# Side-chain substitutions in a minibinder against a SEC7 domain

A helical tyrosine, followed along its helix by a methionine and a leucine, marked the binding site on the target, a SEC7 domain-containing protein from *Caenorhabditis japonica*. The binder was a three-helix protein of 70 residues.

Target sequence: MFQGEGLSKSAIGEILGDNRPFALETLDLFTREHRLHNVPIVPALRQYLFSFRLPGESQKIDRILIKFAEIYVEQNPDYGSADQAHTVAYSCIMVNTLLHNPNVKDKPSLEKYIEMNEDLLATGSITVEQLTEVFQSVSVTQFKIPDEVAATGKGSVDDILLHAEREGWLFNKAVILF

Starting binder: EEEEEEFSFELLALFLAAAERRSPKNAIAFLRLAKFFIEFVSDEEESEELVELIERMMEYYEEIEEEEEQ

The two are predicted to dock like this:
């Protein structure tokens, strides 16, 4: 395993999130070095996200979580699909924010959280068992997520729209078509 | 004291990026989850414009899904 002596967790995260070919190759190799076989997905994600600092840019984060999901299912083929593992990774981050960010006033119950996910359940992107596992595990032990990812700075709807424009194409397509 | 700073800006942007990577049906599901997240963490006043934008994005994907059925 490459040891980042002289590389901070932040420097590692920025490299792993970059979209250039060398960085994508590095992300693949870095993720494969984690031994996730027969590790439940929530502990596996904790181990993975502890080994570097998530970058603050959403497309970089998404790229990293997609790679985690792919490698996790490769090492645990009976778990389910990569789409399910990817959805579970997002669920972990969302539940962590909802339950452990001190700025969130009301905390959902498990029942409410399952209700919030009913469309995802209908598509098969996640199961009730997976949602329950995530909620219960994260309730007991929070994830260590960088403040710029899990917590908010001061923000408004305008700031979110500006961020979406910087991230590019999804919002631009939707705005153009409507 | 303003409560709008309480939602995770990057987490919301992350869910929107995830919707982009999915089929139209799954994109709609992620967008609905993002809508519930905003409504849960924000005041109703602060969330109205963003919820409307998310709903228009959902309509976009619904239109694509309907075209694929035909």
């Amino acid at each position: 395993m490459f040891q980042g002596e002289g590389l901070s967790k932040s420097a590692i995260g920025e490299i792993l999130g970059d979209n250039r070919p060398f960085a994508l190759e590095t992300l693949d190799l870095f993720t494969r070095e984690h031994r996730l076989h027969n590790v439940p997905i929530v502990p596996a994600l904790r181990q993975y996200l502890f080994s570097f600092r998530l970058p603050g840019e959403s497309q970089k984060i998404d790229r990293i979580l997609i790679k985690f999901a792919e490698i996790y299912v490769e090492q645990n083929p009976d778990y389910g699909s990569a789409d399910q593992a990817h959805t579970v990774a997002y669920s972990c981050i969302m539940v962590n924010t909802l339950l452990h960010n001190p700025n969130v006033k009301d905390k959902p119950s498990l029942e409410k959280y399952i209700e919030m996910n009913e469309d995802l359940l209908a598509t098969g992107s996640i199961t009730v068992e997976q949602l329950t596992e995530v909620f219960q595990s994260v309730s007991v032990t929070q994830f260590k997520i960088p403040d710029e990812v899990a917590a908010t700075g001061k923000g408004s709807v305008d700031d979110i729209l500006l961020h979406a424009e910087r991230e590019g194409w999804l919002f631009n397509k939707a705005v153009i078509l409507f | 004291e303003e409560e709008e700073e309480e939602f995770s800006f990057e987490l919301l942007a992350l869910f929107l990026a995830a919707a982009e990577r999915r089929s139209p049906k799954n994109a709609i599901a992620f967008l609905r989850l993002a809508k519930f997240f905003i409504e849960f963490v924000s005041d109703e006043e602060e969330s109205e414009e963003l919820v409307e934008l998310i709903e228009r994005m959902m309509e976009y994907y619904e239109e694509i899904e309907e075209e694929e059925e035909q």

All structures and outcomes were computed from predicted interfaces, and none was measured. Each candidate was built on the current lead, the best design up to that point, and compared with it. Substituted residues always belong to the binder, and the residues they contact to the target.

## The first helix and the loop after it

The first candidate was Phe7Tyr+Glu10Gly+Glu20Gln. Phe7 had rested on the target's Ile160, Glu10 had touched Gly56 and hydrogen-bonded to the Ser58 backbone, and Glu20 had lain against Trp169. The substitutions tightened the predicted hold on the target and were carried forward. Tyr7 and Gly10 made only glancing contacts, while Gln20 added Phe171. Removing the side chain at position 10 may have let the helix settle differently, since binder Leu11 gained a backbone hydrogen bond to target Val149.

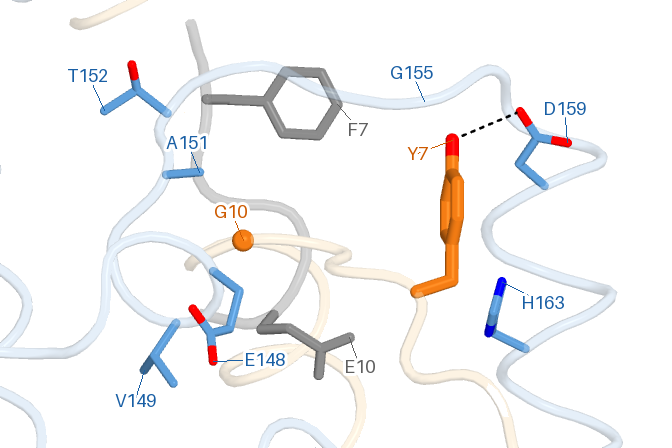
Glu10Gly and Phe7Tyr near target Val149, Ala151 and Gly155, with old side chains gray, new ones orange and target residues blue. The close-ups each come from a single predicted structure, whose polar contacts are dashed; the description keeps to bonds found in a majority of the models.

In Glu1Asn+Phe9Tyr+Ala13Ser, Glu1 had lacked a stable partner, Phe9 had contacted Asp159, Ile160 and His163, and Ala13 had grazed Ser58 and Trp169. The combination made modelled binding stronger and became the current lead. The binder shifted, placing Tyr9 against Gly153, Lys154 and Val157, while Ser13 touched Ser156 and hydrogen-bonded to Ser58. Asn1 stayed free. The added hydroxyl groups plausibly suited this partly polar surface.

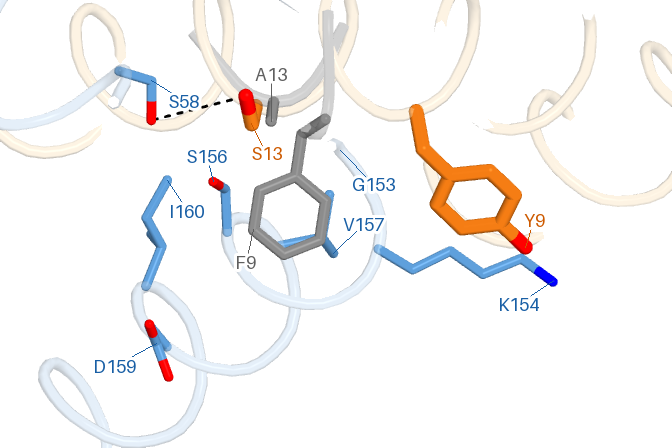
Phe9Tyr and Ala13Ser with target Ser58, Lys154, Ser156 and Val157.

Arg21Gly+Arg22Lys replaced two arginines, the first salt-bridged to Asp62 and the second hydrogen-bonded to His86, Thr87 and the Asp83 backbone. Predicted binding improved, and both substitutions were kept. Gly21 had no lasting contact, but Lys22 formed a salt bridge with Asp83 and a hydrogen bond to Thr87. Binder Phe15 and Phe30 also gained contact with target Tyr90, so better hydrophobic packing may have outweighed the lost Asp62 bridge.

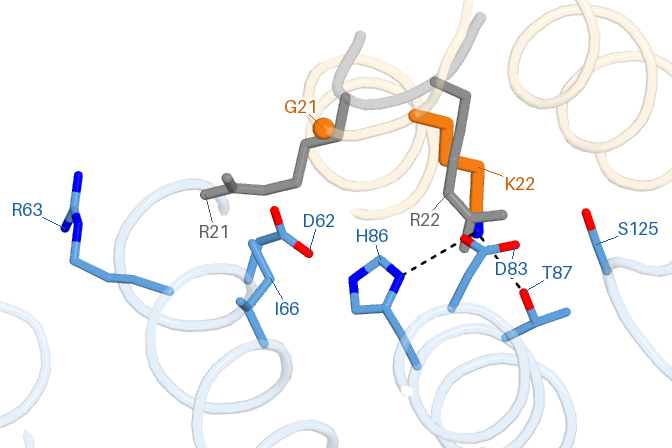
Arg22Lys and Arg21Gly with target Asp62, Asp83, His86 and Thr87.

Ala17Asn+Ser23Asp changed an alanine resting on Ser58 and a loop serine without a partner. Introduced into the current lead, the pair was a predicted setback. Asn17 hydrogen-bonded to Ser58 and touched Gln59, while Asp23 remained free. Binder Gln20 lost its hydrogen bond to target Gln59, suggesting that the larger residue at position 17 disturbed a neighbor.

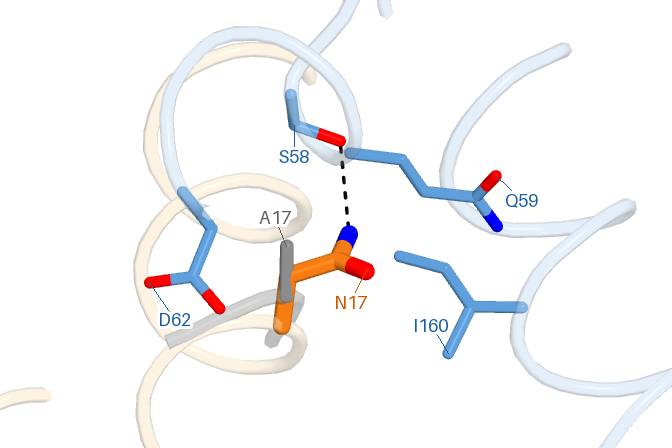
Ala17Asn with target Ser58 and Gln59.

In Leu14Ala+Gly21Lys+Leu50Val, only Leu14 had been engaged, against Ser58, Ile61 and Tyr90. Our calculations indicated that the set disfavored complex formation. Ala14 kept those partners, Lys21 bridged to Asp62, and Val50 reached Val157, Ile160 and Leu161. However, the binder moved and its Tyr9 left target Lys154 and Val157, a loss that the new contacts apparently did not repay.

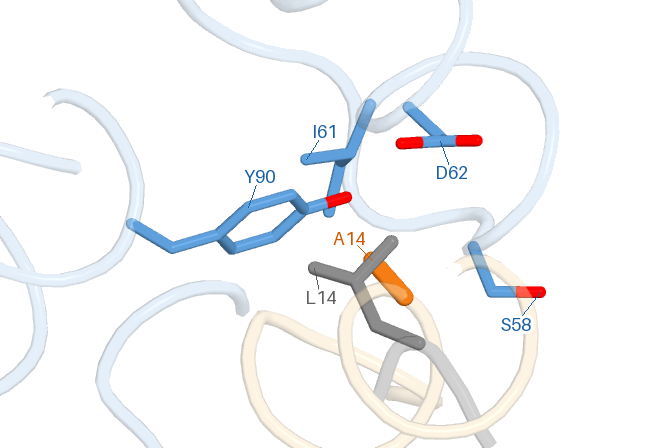
Leu14Ala with target Ser58, Ile61 and Tyr90, the old binder superposed on the new pose.

Glu3Gly+Lys22Leu replaced a free glutamate and the lysine bonded to Asp83 and Thr87. It loosened the computed hold on the target. Neither new residue found a stable partner. Leucine can form neither a salt bridge nor a side-chain hydrogen bond, which was a likely cause, although glycine may also have weakened the helix.

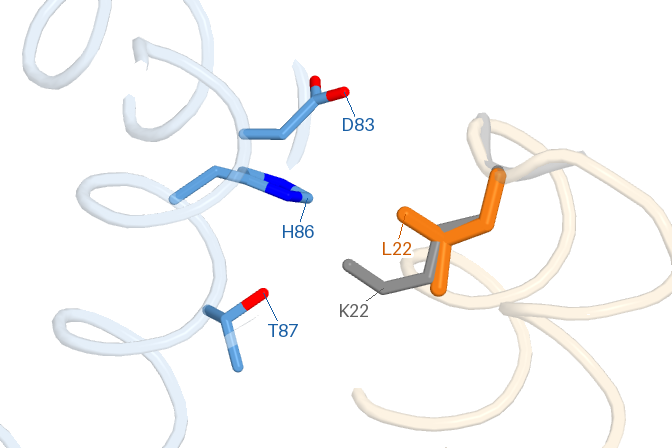
Lys22Leu with target Asp83, His86 and Thr87.

Glu4Ala+Gly21Lys+Lys22Leu replaced the same lysine, the unengaged Gly21 and a glutamate that brushed Asn103. It made predicted binding much weaker. Lys21 bonded to Gln59 and Asp62, while Ala4 and Leu22 had no partners. The binder shifted, taking its Tyr9 and Leu12 off target Val157. A positive charge at position 21 thus seemed no replacement for one at 22.

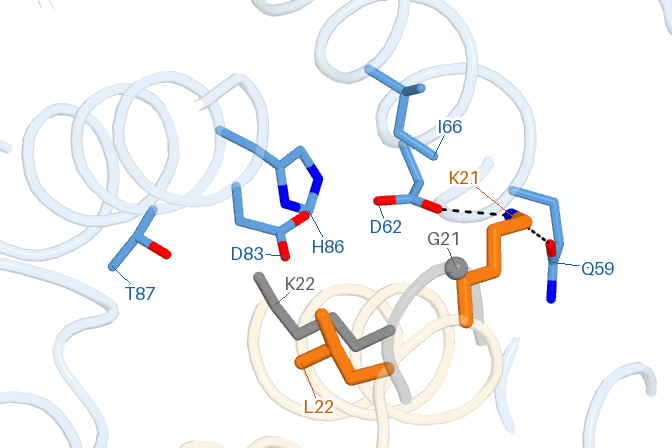
Gly21Lys and Lys22Leu with target Gln59, Asp62, Asp83 and Thr87.

## The aromatic side chains and their surroundings

In Glu6Arg+Ala17Asp+Phe40Tyr, Glu6 had hydrogen-bonded to the Lys154 backbone, Ala17 had touched Ser58, and Phe40 had lain among Leu98, Asp106, Pro108, Lys112 and Met116. Modelled binding worsened. Arg6 made only slight contacts, Tyr40 lost Lys112, and Asp17 gained hydrogen bonds to Ser58, Gln59 and His163. Those gains may have been outweighed as binder Ser13 and Leu16 left target Val157.

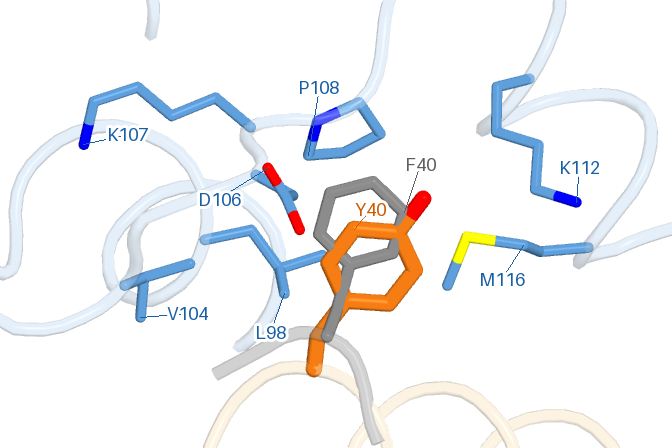
Phe40Tyr with target Leu98, Asp106, Pro108, Lys112 and Met116.

Glu5Arg+Tyr9Val+Phe15Met altered a glutamate that grazed Lys154, the tyrosine on Gly153, Lys154 and Val157, and the phenylalanine on Tyr90 and Met94. It was a large predicted setback. In a shifted pose, Arg5 made only faint contacts, Val9 touched just Ile160, and Met15 retained just Met94. Removing two broad aromatic surfaces probably left the first helix poorly seated.

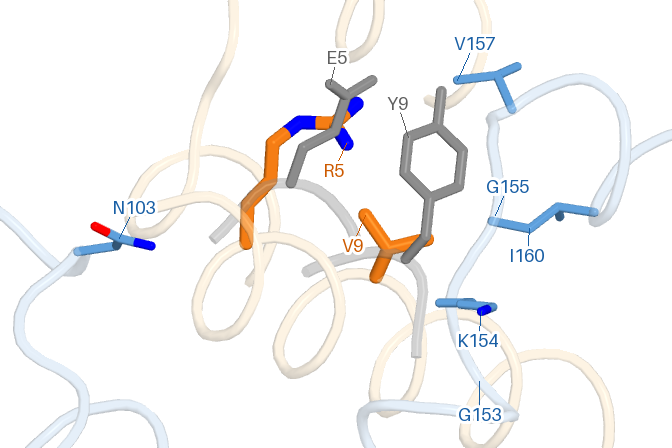
Tyr9Val and Glu5Arg with target Asn103, Lys154, Val157 and Ile160.

Phe15Met+Ser23Asp again replaced the ring on Tyr90 and Met94, along with the free loop serine. The calculations indicated that the pair strongly disfavored complex formation. Met15 again missed Tyr90, Asp23 had no partner, and the binder moved. Ser23Asp had earlier accompanied a smaller loss, so the missing ring-to-ring contact was the likelier cause, though it was not isolated.

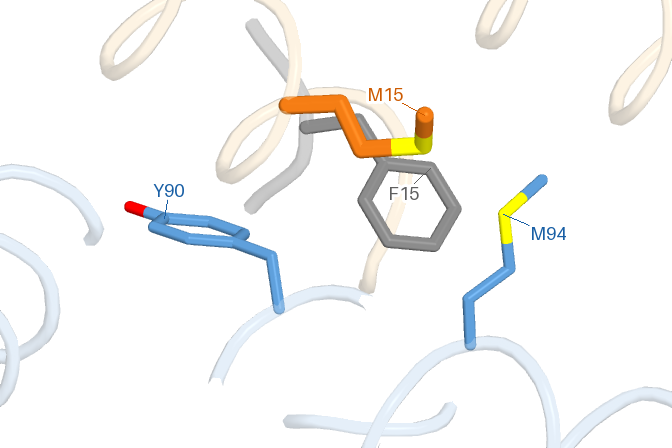
Phe15Met with target Tyr90 and Met94.

In Tyr7Asp+Leu16Trp+Asn26Lys, Tyr7 had rested on Ala150, Leu16 had contacted Val157 and Ile160, and Asn26 had hydrogen-bonded to Ser125. The predicted hold became far looser. The binder shifted, Asp7 made little contact, and Trp16 lay against His163 and Trp169. Lys26 gained a salt bridge to Asp83, but tryptophan may have been too bulky for the leucine's place.

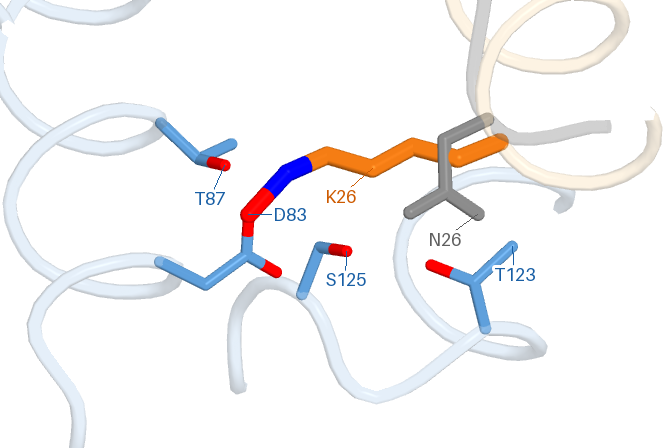
Asn26Lys with target Asp83 and Ser125.

Leu14Gln+Phe40Tyr+Glu63Lys changed the leucine on Ser58, Ile61 and Tyr90, the phenylalanine beside Leu98 and Pro108, and a free glutamate. It made computed binding about the same, and the current lead was retained. Gln14 kept the leucine's partners and hydrogen-bonded to Tyr90 and the Ser58 backbone. Tyr40 bonded to the Asp106 backbone but lost Lys112 and Met116, and Lys63 stayed free. Both contact positions appeared to tolerate a neutral polar group of similar size.

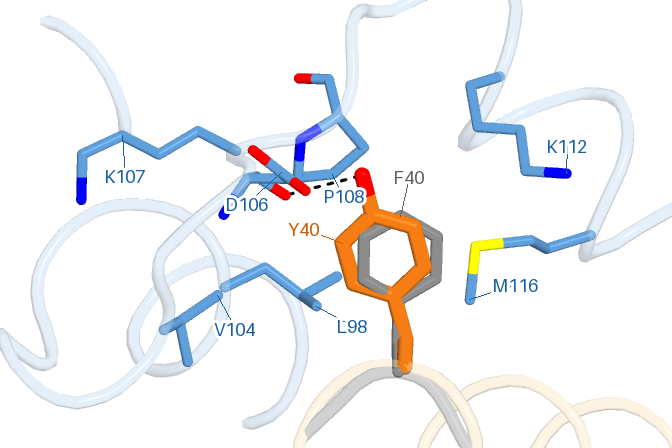
Phe40Tyr with target Leu98, Val104, Asp106 and Pro108.

Glu6Arg+Phe40Tyr replaced the glutamate bonded to the Lys154 backbone and the same phenylalanine. Predicted binding worsened. Arg6 bonded to the Ala151 backbone instead, and Tyr40 lost Lys112 without gaining a hydrogen bond. Because Phe40Tyr had also appeared in a neutral candidate, the charge reversal near the target's Lys154 was the more probable liability.

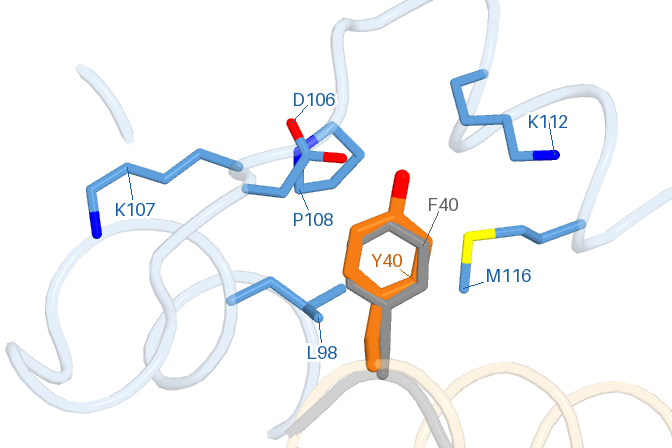
Phe40Tyr with target Leu98, Pro108, Lys112 and Met116.

## The central hydrophobic face and its polar rim

Leu14Ala+Lys22Leu replaced the leucine on Ser58, Ile61 and Tyr90 and the lysine bonded to Asp83 and Thr87. Together they were a major setback for modelled binding. Ala14 lost Tyr90, Leu22 had no stable partner, and the binder shifted. Weakening central packing and a polar anchor at once probably compounded the damage.

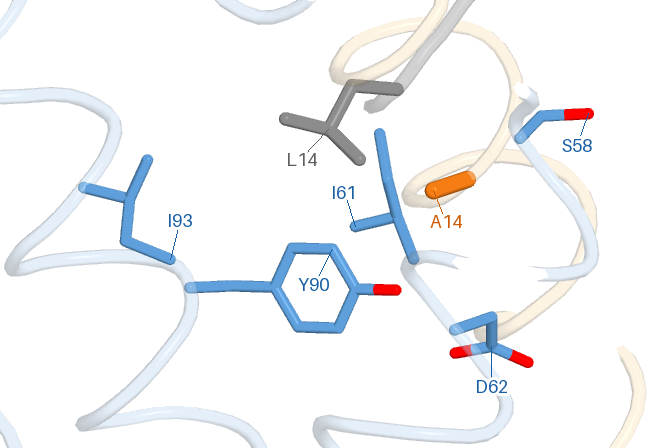
Leu14Ala with target Ser58, Ile61 and Tyr90.

Leu14Glu+Asn26Thr+Phe37Leu changed that leucine, the asparagine bonded to Ser125, and a phenylalanine on Met94, Thr97 and Leu98. The calculations indicated that complex formation was strongly disfavored. No reliable pose emerged, so contacts could not explain the result. A charge beside Ile61 and a smaller side chain against Met94 were both plausible causes.

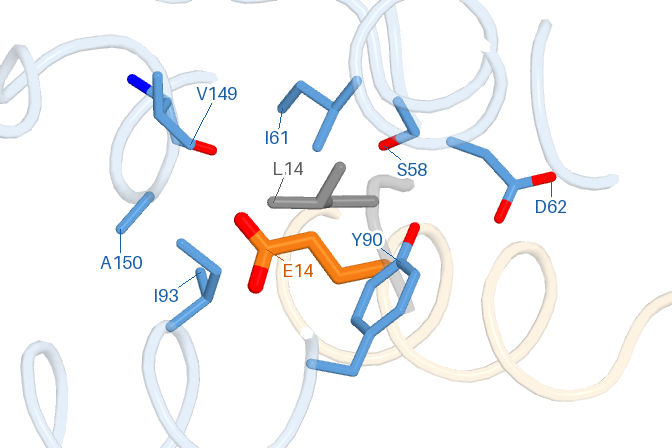
Leu14Glu with target Ser58, Ile61 and Tyr90.

In Leu12Phe+Leu16Met+Phe40His, both leucines had contacted Val157, Leu16 had also touched Ile160, and Phe40 had spanned Leu98 to Met116. The predicted hold became looser. Phe12 kept Val157, but Met16 retained only Ile160. His40 touched Leu98 and bonded to the Asp106 backbone while losing Pro108, Lys112 and Met116. Reduced hydrophobic coverage at both patches was a likely reason.

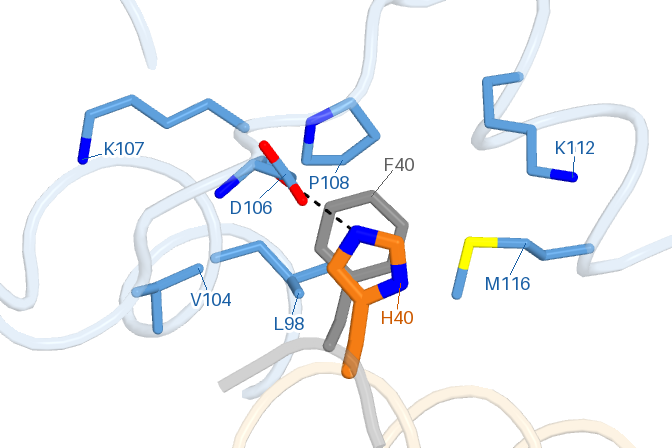
Phe40His with target Leu98, Asp106, Pro108 and Met116.

Gln20Glu+Lys22Arg restored two starting residues in place of a glutamine bonded to Gln59 and the lysine bonded to Asp83 and Thr87. It made predicted binding much weaker. Glu20 moved to Trp169, and Arg22 kept the Asp83 salt bridge but exchanged Thr87 for His86. The binder shifted off target Val157, suggesting that the salt bridge alone could not maintain the pose.

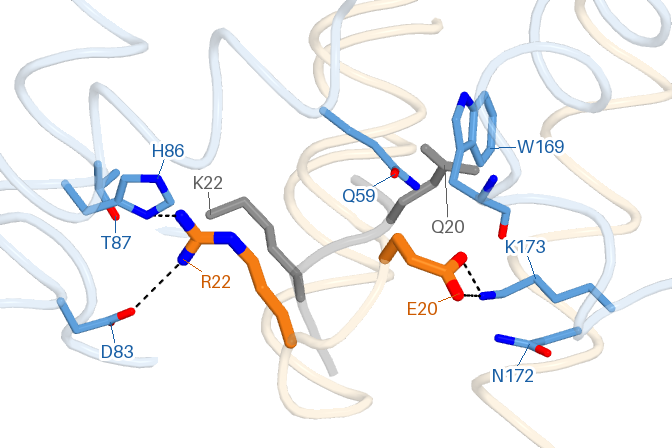
Lys22Arg and Gln20Glu with target Gln59, Asp83, His86 and Trp169.

## The complete interface

The best design was the third candidate, carrying Glu1Asn+Phe7Tyr+Phe9Tyr+Glu10Gly+Ala13Ser+Glu20Gln+Arg21Gly+Arg22Lys. Its interface was confidently modelled, and it was predicted to bind far better than the starting binder.

Final binder: NEEEEEYSYGLLSLFLAAAQGKSPKNAIAFLRLAKFFIEFVSDEEESEELVELIERMMEYYEEIEEEEEQ

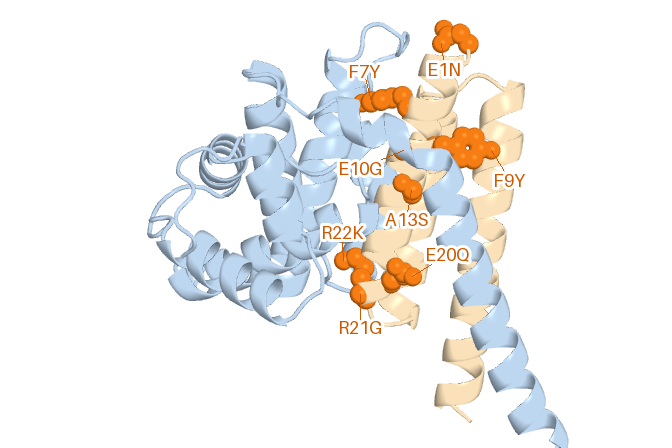
The whole final complex, with the target pale blue, the binder pale orange and side chains that differ from the start as orange spheres.

Although substitutions were always tested in groups, the predictions favored large hydrophobic side chains over the target's Tyr90, Met94, Leu98 and Met116, supplied by binder Phe15, Phe30, Leu33, Phe37 and Phe40. Position 14 appeared to need a medium-sized, uncharged residue, either leucine or glutamine. A second patch, around target Val157 and Ile160, was covered by binder Tyr9, Leu12, Ser13 and Leu16. Every large loss with an interpretable pose took positions 9 and 12 off Val157.

At the rim, the predictions favored binder Lys22 against target Asp83 and Thr87, neutral Gln20 beside Gln59, acidic Glu6 near Lys154, and small residues at binder positions 10, 17 and 21. They argued against removing the rings at positions 9 and 15, placing tryptophan at 16 or leucine at 22, and adding polar contacts at the expense of packing on Tyr90 or Val157.